Interviewer: The target is a bacterial glyoxalase, with this sequence: MIAGLHHVQITIPTGTEEEAINFYCNCLQLSLEPRPDSLADRGGFWLNAGDRNIHVGVEDGINRHASKAHVAYRVFNLETCRKQLESQQVETLAGVSIPGVKRLECRDPFGNRVELVEDPRMG

The starting nanobody is: QVQLQESGGGLVQAGGSLRLSCAASERLSSKYSVGWFRQAPGREREFLAQITLRLGIPYYAESVKDRTTISRDNAKNTVYLEMNNLNADDTGIYFCAASQDLVTDRPEKYDYWGQGTQVTVSS

Co-folded model of the target and the binder:
């Protein structure tokens, strides 16, 4: 029935697209993904995260800091990612240890939980 | 009516740098972004970089981000593009443009365009 993930969506507050691009594109080095013109008036944007897209929608009135829901991104080198995040004053947390898994967590500027996982099978 | 004027083009040696300016005839609203595109002969316009006017958040095309810097000076109504390590493929007409779509690499989303400035890279 289900064949796999197609994309995931996160949301940001209305009017915060600049801050979101700075975090996801400049800090995390994701790229913009083209979005159909039929969605142009909704705010937000799409990102390419390698093998899947991230849809960034707008949504107000959400206590993101209280949520455990998140996206986990695969990375090539976790220490490189940690240094990049810390250079941009983003606090990182180690998270619960999972045998054989290198990972860390942080929050985007709006409180969305972000997990980065070094995939030992990459490359 | 806002008019954009590029300057700083001309002949550059391979391995050298270009430094372009885009001056607006009047202050653009803070809800605009300014982008740079280029067009080589026989090719479509290629997005290079964009910067938002409110927060100064840049976004770069993947192909040039390692050697490109976009910046703005709102007091002077001017946006700058610097690109290093030029080669013959960088030859073309460079355009600045303004868009109310804060984050876009698509030429059709830009409302105002400059006339362009020629950059020629010699070997």
């Amino acid at each position: 029935m289900i064949a796999g993930l197609h994309h995931v969506q996160i949301t940001i507050p209305t009017g915060t697209e600049e801050e979101a691009i700075n975090f996801y594109c400049n800090c995390l080095q994701l790229s913009l993904e083209p979005r159909p013109d039929s969605l142009a008036d909704r705010g937000g944007f799409w990102l390419n995260a390698g093998d899947r897209n991230i849809h960034v929608g707008v949504e107000d009135g959400i206590n993101r800091h209280a949520s455990k829901a998140h996206v986990a991104y695969r990375v090539f080198n976790l220490e490189t990612c940690r240094k990049q995040l810390e250079s941009q004053q983003v606090e990182t947390l180690a998270g619960v240890s999972i045998p054989g898994v290198k990972r860390l967590e942080c929050r985007d500027p709006f409180g969305n939980r972000v997990e980065l996982v070094e995939d030992p099978r990459m490359g | 009516q806002v008019q954009l004027q590029e300057s700083g083009g001309g002949l550059v040696q391979a391995g050298g740098s270009l430094r372009l300016s885009c001056a607006a005839s009047e202050r653009l609203s803070s809800k605009y972004s300014v982008g740079w595109f280029r067009q080589a002969p026989g090719r479509e316009r290629e997005f290079l970089a964009q910067i938002t006017l409110r927060l100064g958040i840049p976004y770069y095309a993947e192909s040039v981000k390692d050697r490109t810097t976009i910046s703005r000076d709102n007091a002077k109504n001017t946006v700058y593009l610097e690109m290093n390590n030029l080669n013959a493929d960088d030859t073309g007409i460079y355009f600045c443009a303004a868009s109310q779509d804060l984050v876009t690499d698509r030429p059709e989303k830009y409302d105002y365009w400059g006339q362009g400035t020629q950059v020629t890279v010699s070997s």

Where do they meet?

Designer: Mainly along a target helix bearing acidic E17, E18 and E19, then I21, N22, C25 and N26, with L32 and D37 nearby. The nanobody's CDR2 lies against the helix, while CDR3 reaches E18, I21, L32 and D37. Numbering is sequential along each chain, not by an antibody scheme. All structures and outcomes here are computed, so experiments might disagree.

Interviewer: Each trial alters the best design so far, the parent sequence. Judge P58->N in CDR2: does predicted binding drop?

Designer: Yes, it drops. The backbone of P58 hydrogen-bonds to target N26, and the variant has no reliable placement. Asparagine has the same backbone carbonyl, so the loss may lie in proline's rigidity.

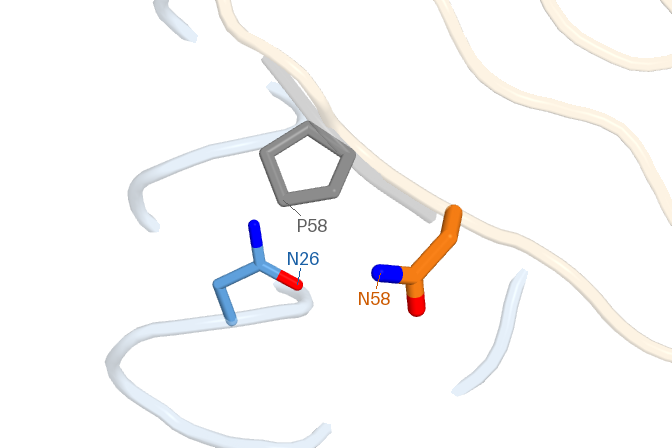
P58->N beside target N26, with the old side chain gray, the new one orange and target residues blue. These views use one predicted model apiece and draw its polar contacts as dashes; some don't hold up in repeat predictions, and the text doesn't count them.

Interviewer: Does L55->D/I57->N show enhanced predicted affinity?

Designer: No, it is greatly diminished. In CDR2, L55 rests against target E18 and E19, with a backbone hydrogen bond to E18, and I57 against E18 and N22. The variant's pose is uncertain. Both hydrophobic side chains become polar and one brings negative charge beside glutamates, though either substitution could be responsible.

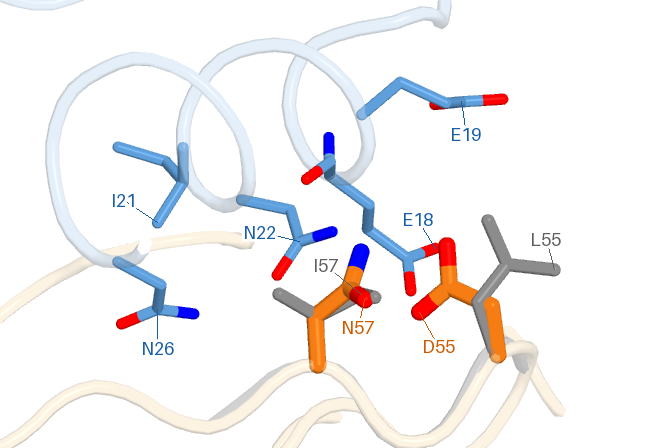
L55->D/I57->N laid onto the parent's pose, near target E18, E19 and N22.

Interviewer: Would T52->D/P58->V be preferred over the parent sequence?

Designer: No, the parent is predicted to bind far better. T52 in CDR2 touches and hydrogen-bonds to target E18, which an aspartate would probably repel. The proline goes too, so the cause is ambiguous, and no dependable pose emerges.

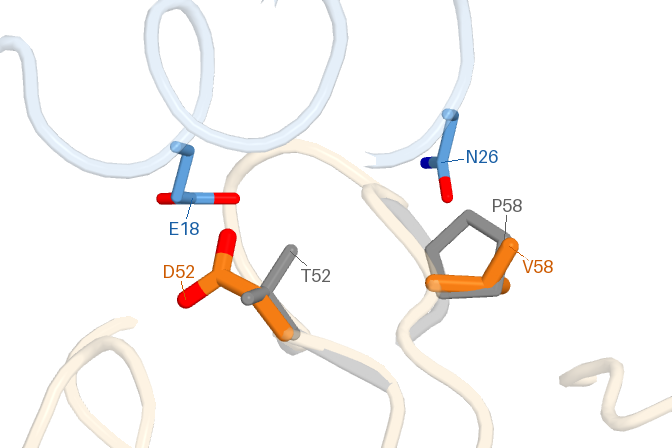
T52->D/P58->V laid onto the parent's pose, with target E18 and N26.

Interviewer: Help me understand how P58->L alone affects recognition.

Designer: Predicted recognition suffers badly. Where proline bonded to target N26, the leucine variant cannot be placed with confidence. Polar and hydrophobic replacements both lose, suggesting that the ring's hold on the backbone is what matters.

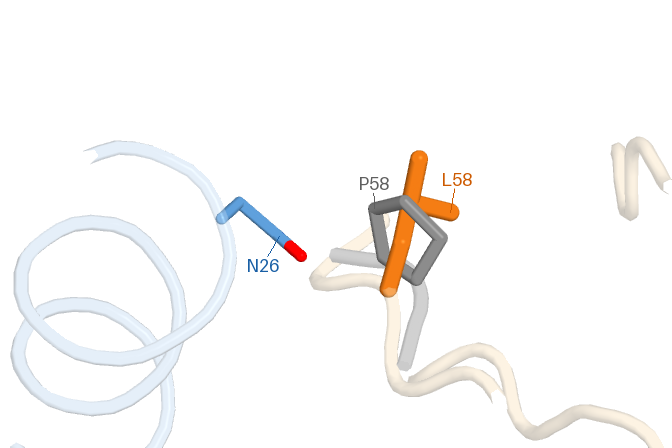
P58->L laid onto the parent's pose, beside target N26.

Interviewer: Does R54->M/I57->V reduce predicted binding?

Designer: Yes, sharply, and the binding mode becomes unclear. R54 in CDR2 forms salt bridges with target E18 and E19, which neutral methionine cannot. Valine also offers E18 and N22 less surface than I57 does. The two effects cannot be separated here.

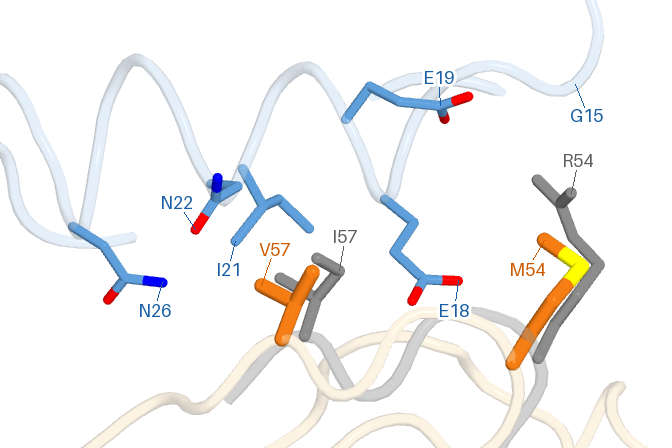
R54->M/I57->V near target E18, E19 and N22.

Interviewer: Is K109->R in CDR3 a gain-of-affinity substitution?

Designer: Yes, predicted affinity improves, and this becomes the parent sequence. Lysine forms a salt bridge with target D37, whereas arginine only grazes D37 and A40. The positive charge stays near an acid, but the contacts do not explain the gain.

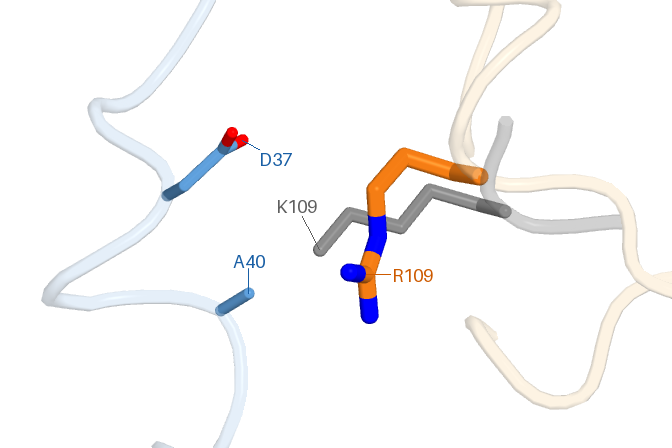
K109->R with target D37 and A40.

Interviewer: Judge I57->F: does modelled binding drop?

Designer: Yes, steeply. Isoleucine fits against target E18 and N22, while the phenylalanine variant finds no convincing pose. Hydrophobicity alone is apparently not enough, and the ring may be the wrong shape for this spot on the helix.

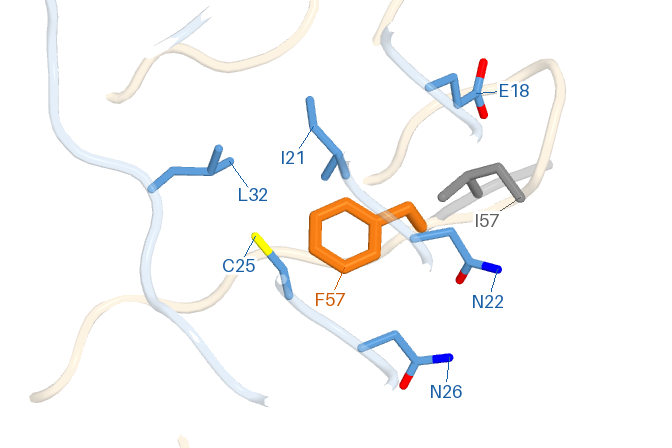
I57->F among target E18, I21, N22 and C25.

Interviewer: Does Y59->F/R109->W enhance affinity over the parent sequence?

Designer: No, predicted affinity falls a long way, with no trustworthy pose. Y59 in CDR2 lies against target C25 and L32 and hydrogen-bonds to the L32 backbone, presumably through the hydroxyl that phenylalanine lacks. Tryptophan meanwhile removes the charge near D37. Either could hurt.

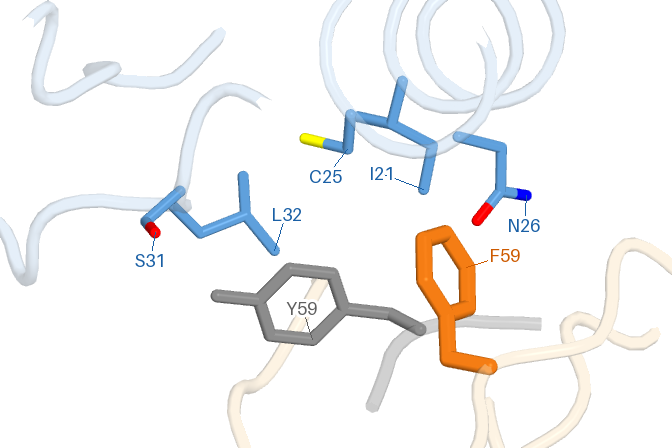
Y59->F near target I21, C25 and L32.

Interviewer: Would Y59->W be preferred for engaging the target?

Designer: No, the parent is expected to bind better. Tryptophan keeps contact with target L32 and reaches P34, but gives up C25 and the hydrogen bond. The extra aromatic surface seems not to repay the loss of tyrosine's fit.

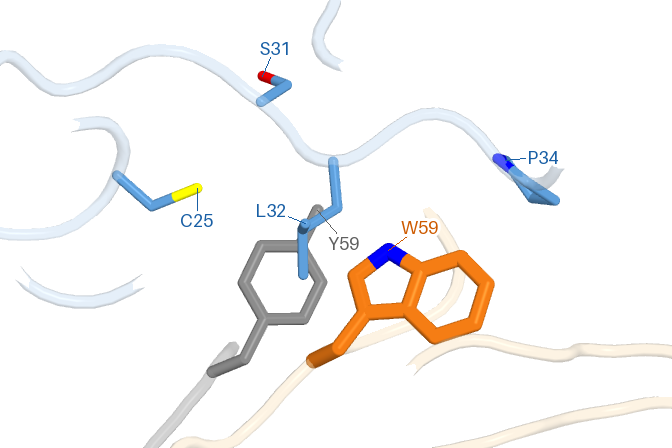
Y59->W with target C25, L32 and P34.

Interviewer: What does R54->G/R109->M do to recognition?

Designer: It suffers severely in the prediction, and the pose is unresolved. R54 pairs with target E18, and R109 sits lightly by D37 and A40. Removing both positive charges plausibly weakens attraction to this acidic surface, and glycine may also loosen CDR2.

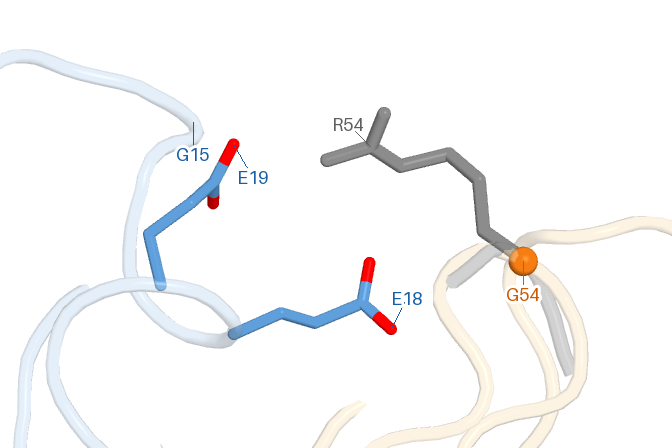
R54->G laid onto the parent's pose, near target G15, E18 and E19.

Interviewer: Does G56->S/R106->Q reduce predicted binding?

Designer: No, it increases it, and both substitutions carry forward. Position 56 in CDR2 just brushes target E18, before and after. In CDR3, R106 has a salt bridge to D37 and a hydrogen bond to the R35 backbone, while glutamine merely skims P34. Elsewhere, binder Y59 gains contact with I21, and L102 eases away from E18. These shifts do not clearly explain the gain, but R106's bonds appear dispensable.

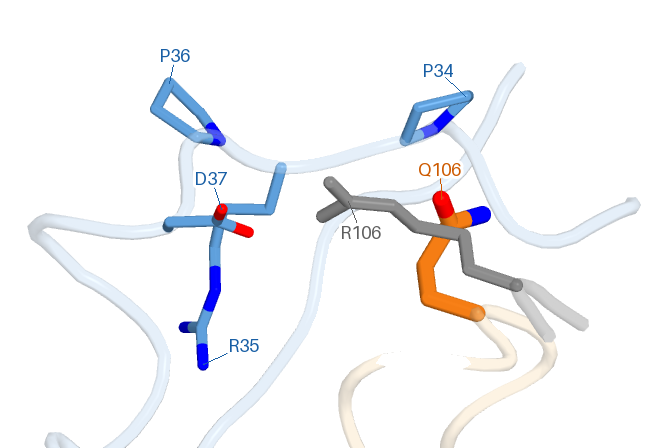
R106->Q near target P34, R35 and D37.

Interviewer: Is R54->V a gain-of-affinity substitution?

Designer: No, it greatly reduces predicted affinity. Valine cannot replace the salt bridges to target E18 and E19, and the variant has no settled position. This trial isolates R54, and with the methionine and glycine results it suggests a need for a long, positive side chain.

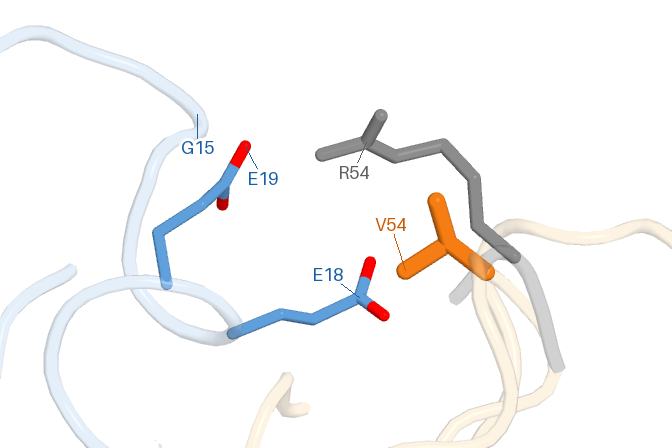
R54->V laid onto the parent's pose, near target G15, E18 and E19.

Interviewer: Judge Y59->I/L102->K: does predicted binding drop?

Designer: Yes, heavily. Isoleucine retains target I21 but loses C25, L32 and the backbone hydrogen bond. In CDR3, L102 hardly meets E18, whereas lysine gains a salt bridge to E17 and a hydrogen bond to the G15 backbone. Given the other results at 59, losing tyrosine probably outweighs these new bonds, though lysine is not tested alone.

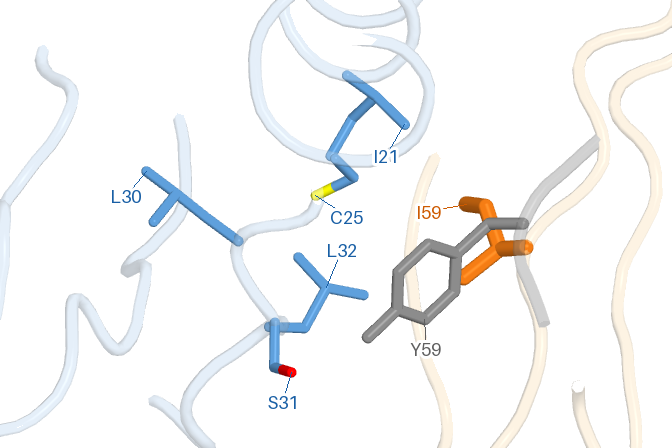
Y59->I near target I21, C25 and L32.

Interviewer: Does S56->Y/R109->Y show enhanced predicted affinity?

Designer: No, it is much diminished, and the pose is doubtful. S56 has only slight contact with target E18, and R109 with A40 and D41. A bulky ring at 56 might disturb CDR2, while tyrosine at 109 removes a charge near acidic residues. Neither can be singled out.

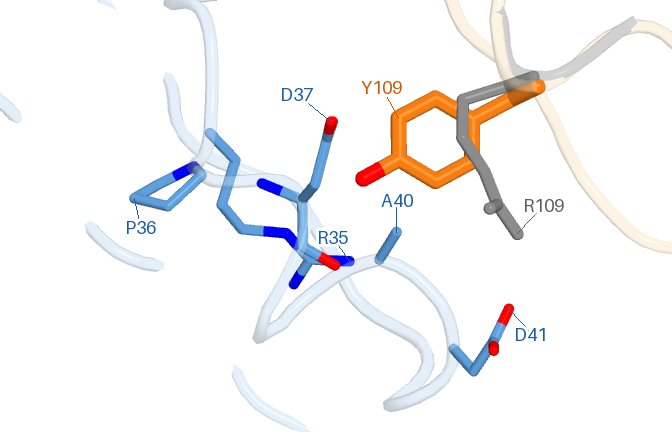
R109->Y laid onto the parent's pose, near target D37, A40 and D41.

Interviewer: Would L102->F/D105->P in CDR3 be preferred over the parent sequence?

Designer: Yes, it is predicted to bind better, and both are kept. Where leucine only grazes target E18, phenylalanine lies across E17, E18 and I21. Proline keeps aspartate's contact with L32 while removing a negative charge and perhaps stiffening the loop. Binder R109 gains a salt bridge to D37, and binder E108 no longer sits close to that like charge, although V103 loses I21 and L32. The credit belongs to the pair.

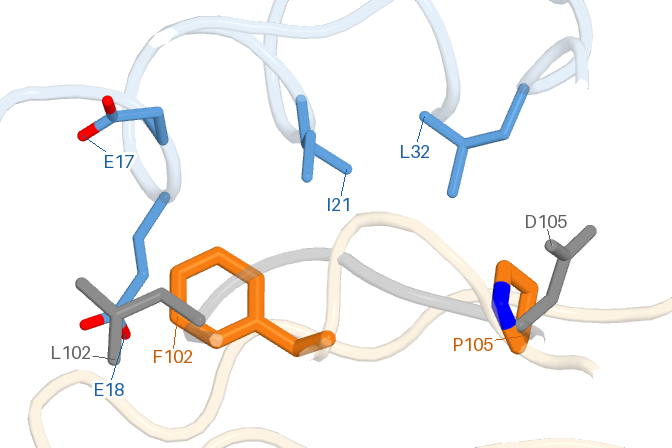
L102->F/D105->P with target E17, E18, I21 and L32.

Interviewer: Which design is best overall?

Designer: The one carrying G56->S/L102->F/D105->P/R106->Q/K109->R, with a confidently modelled interface and far better predicted binding than the start. Its sequence is: QVQLQESGGGLVQAGGSLRLSCAASERLSSKYSVGWFRQAPGREREFLAQITLRLSIPYYAESVKDRTTISRDNAKNTVYLEMNNLNADDTGIYFCAASQDFVTPQPERYDYWGQGTQVTVSS

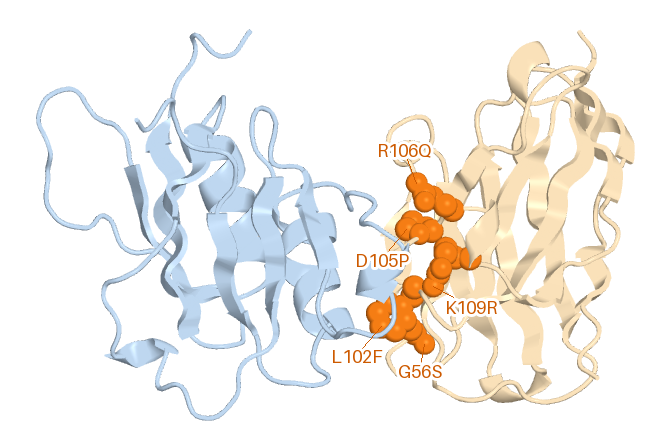
The final complex, with the target pale blue, the binder pale orange and side chains that differ from the start as orange spheres.

Interviewer: So what does this target want from a binder?

Designer: The predictions favor a CDR2 that keeps its original contacts. T52 hydrogen-bonds to target E18, and positive R54 pairs with E18 and E19. Aliphatic L55 and I57 cover the helix, rigid P58 bonds to N26, and Y59 combines a ring against C25 and L32 with a hydrogen bond to the L32 backbone. The single substitutions give the firmest evidence, at 54, 57, 58 and 59.

CDR3 has more room for change. There the predictions favor aromatic F102 over target E17, E18 and I21, small hydrophobic V103 against E17 and F45, P105 against L32, and arginine at 109 near D37, while 106 can be neutral. They argue against removing R54's charge, replacing P58 or Y59, or putting a ring at 57. Less certainly, since those substitutions come in pairs, they also disfavor acids facing E18 and E19, a bulky residue at 56 and an uncharged one at 109.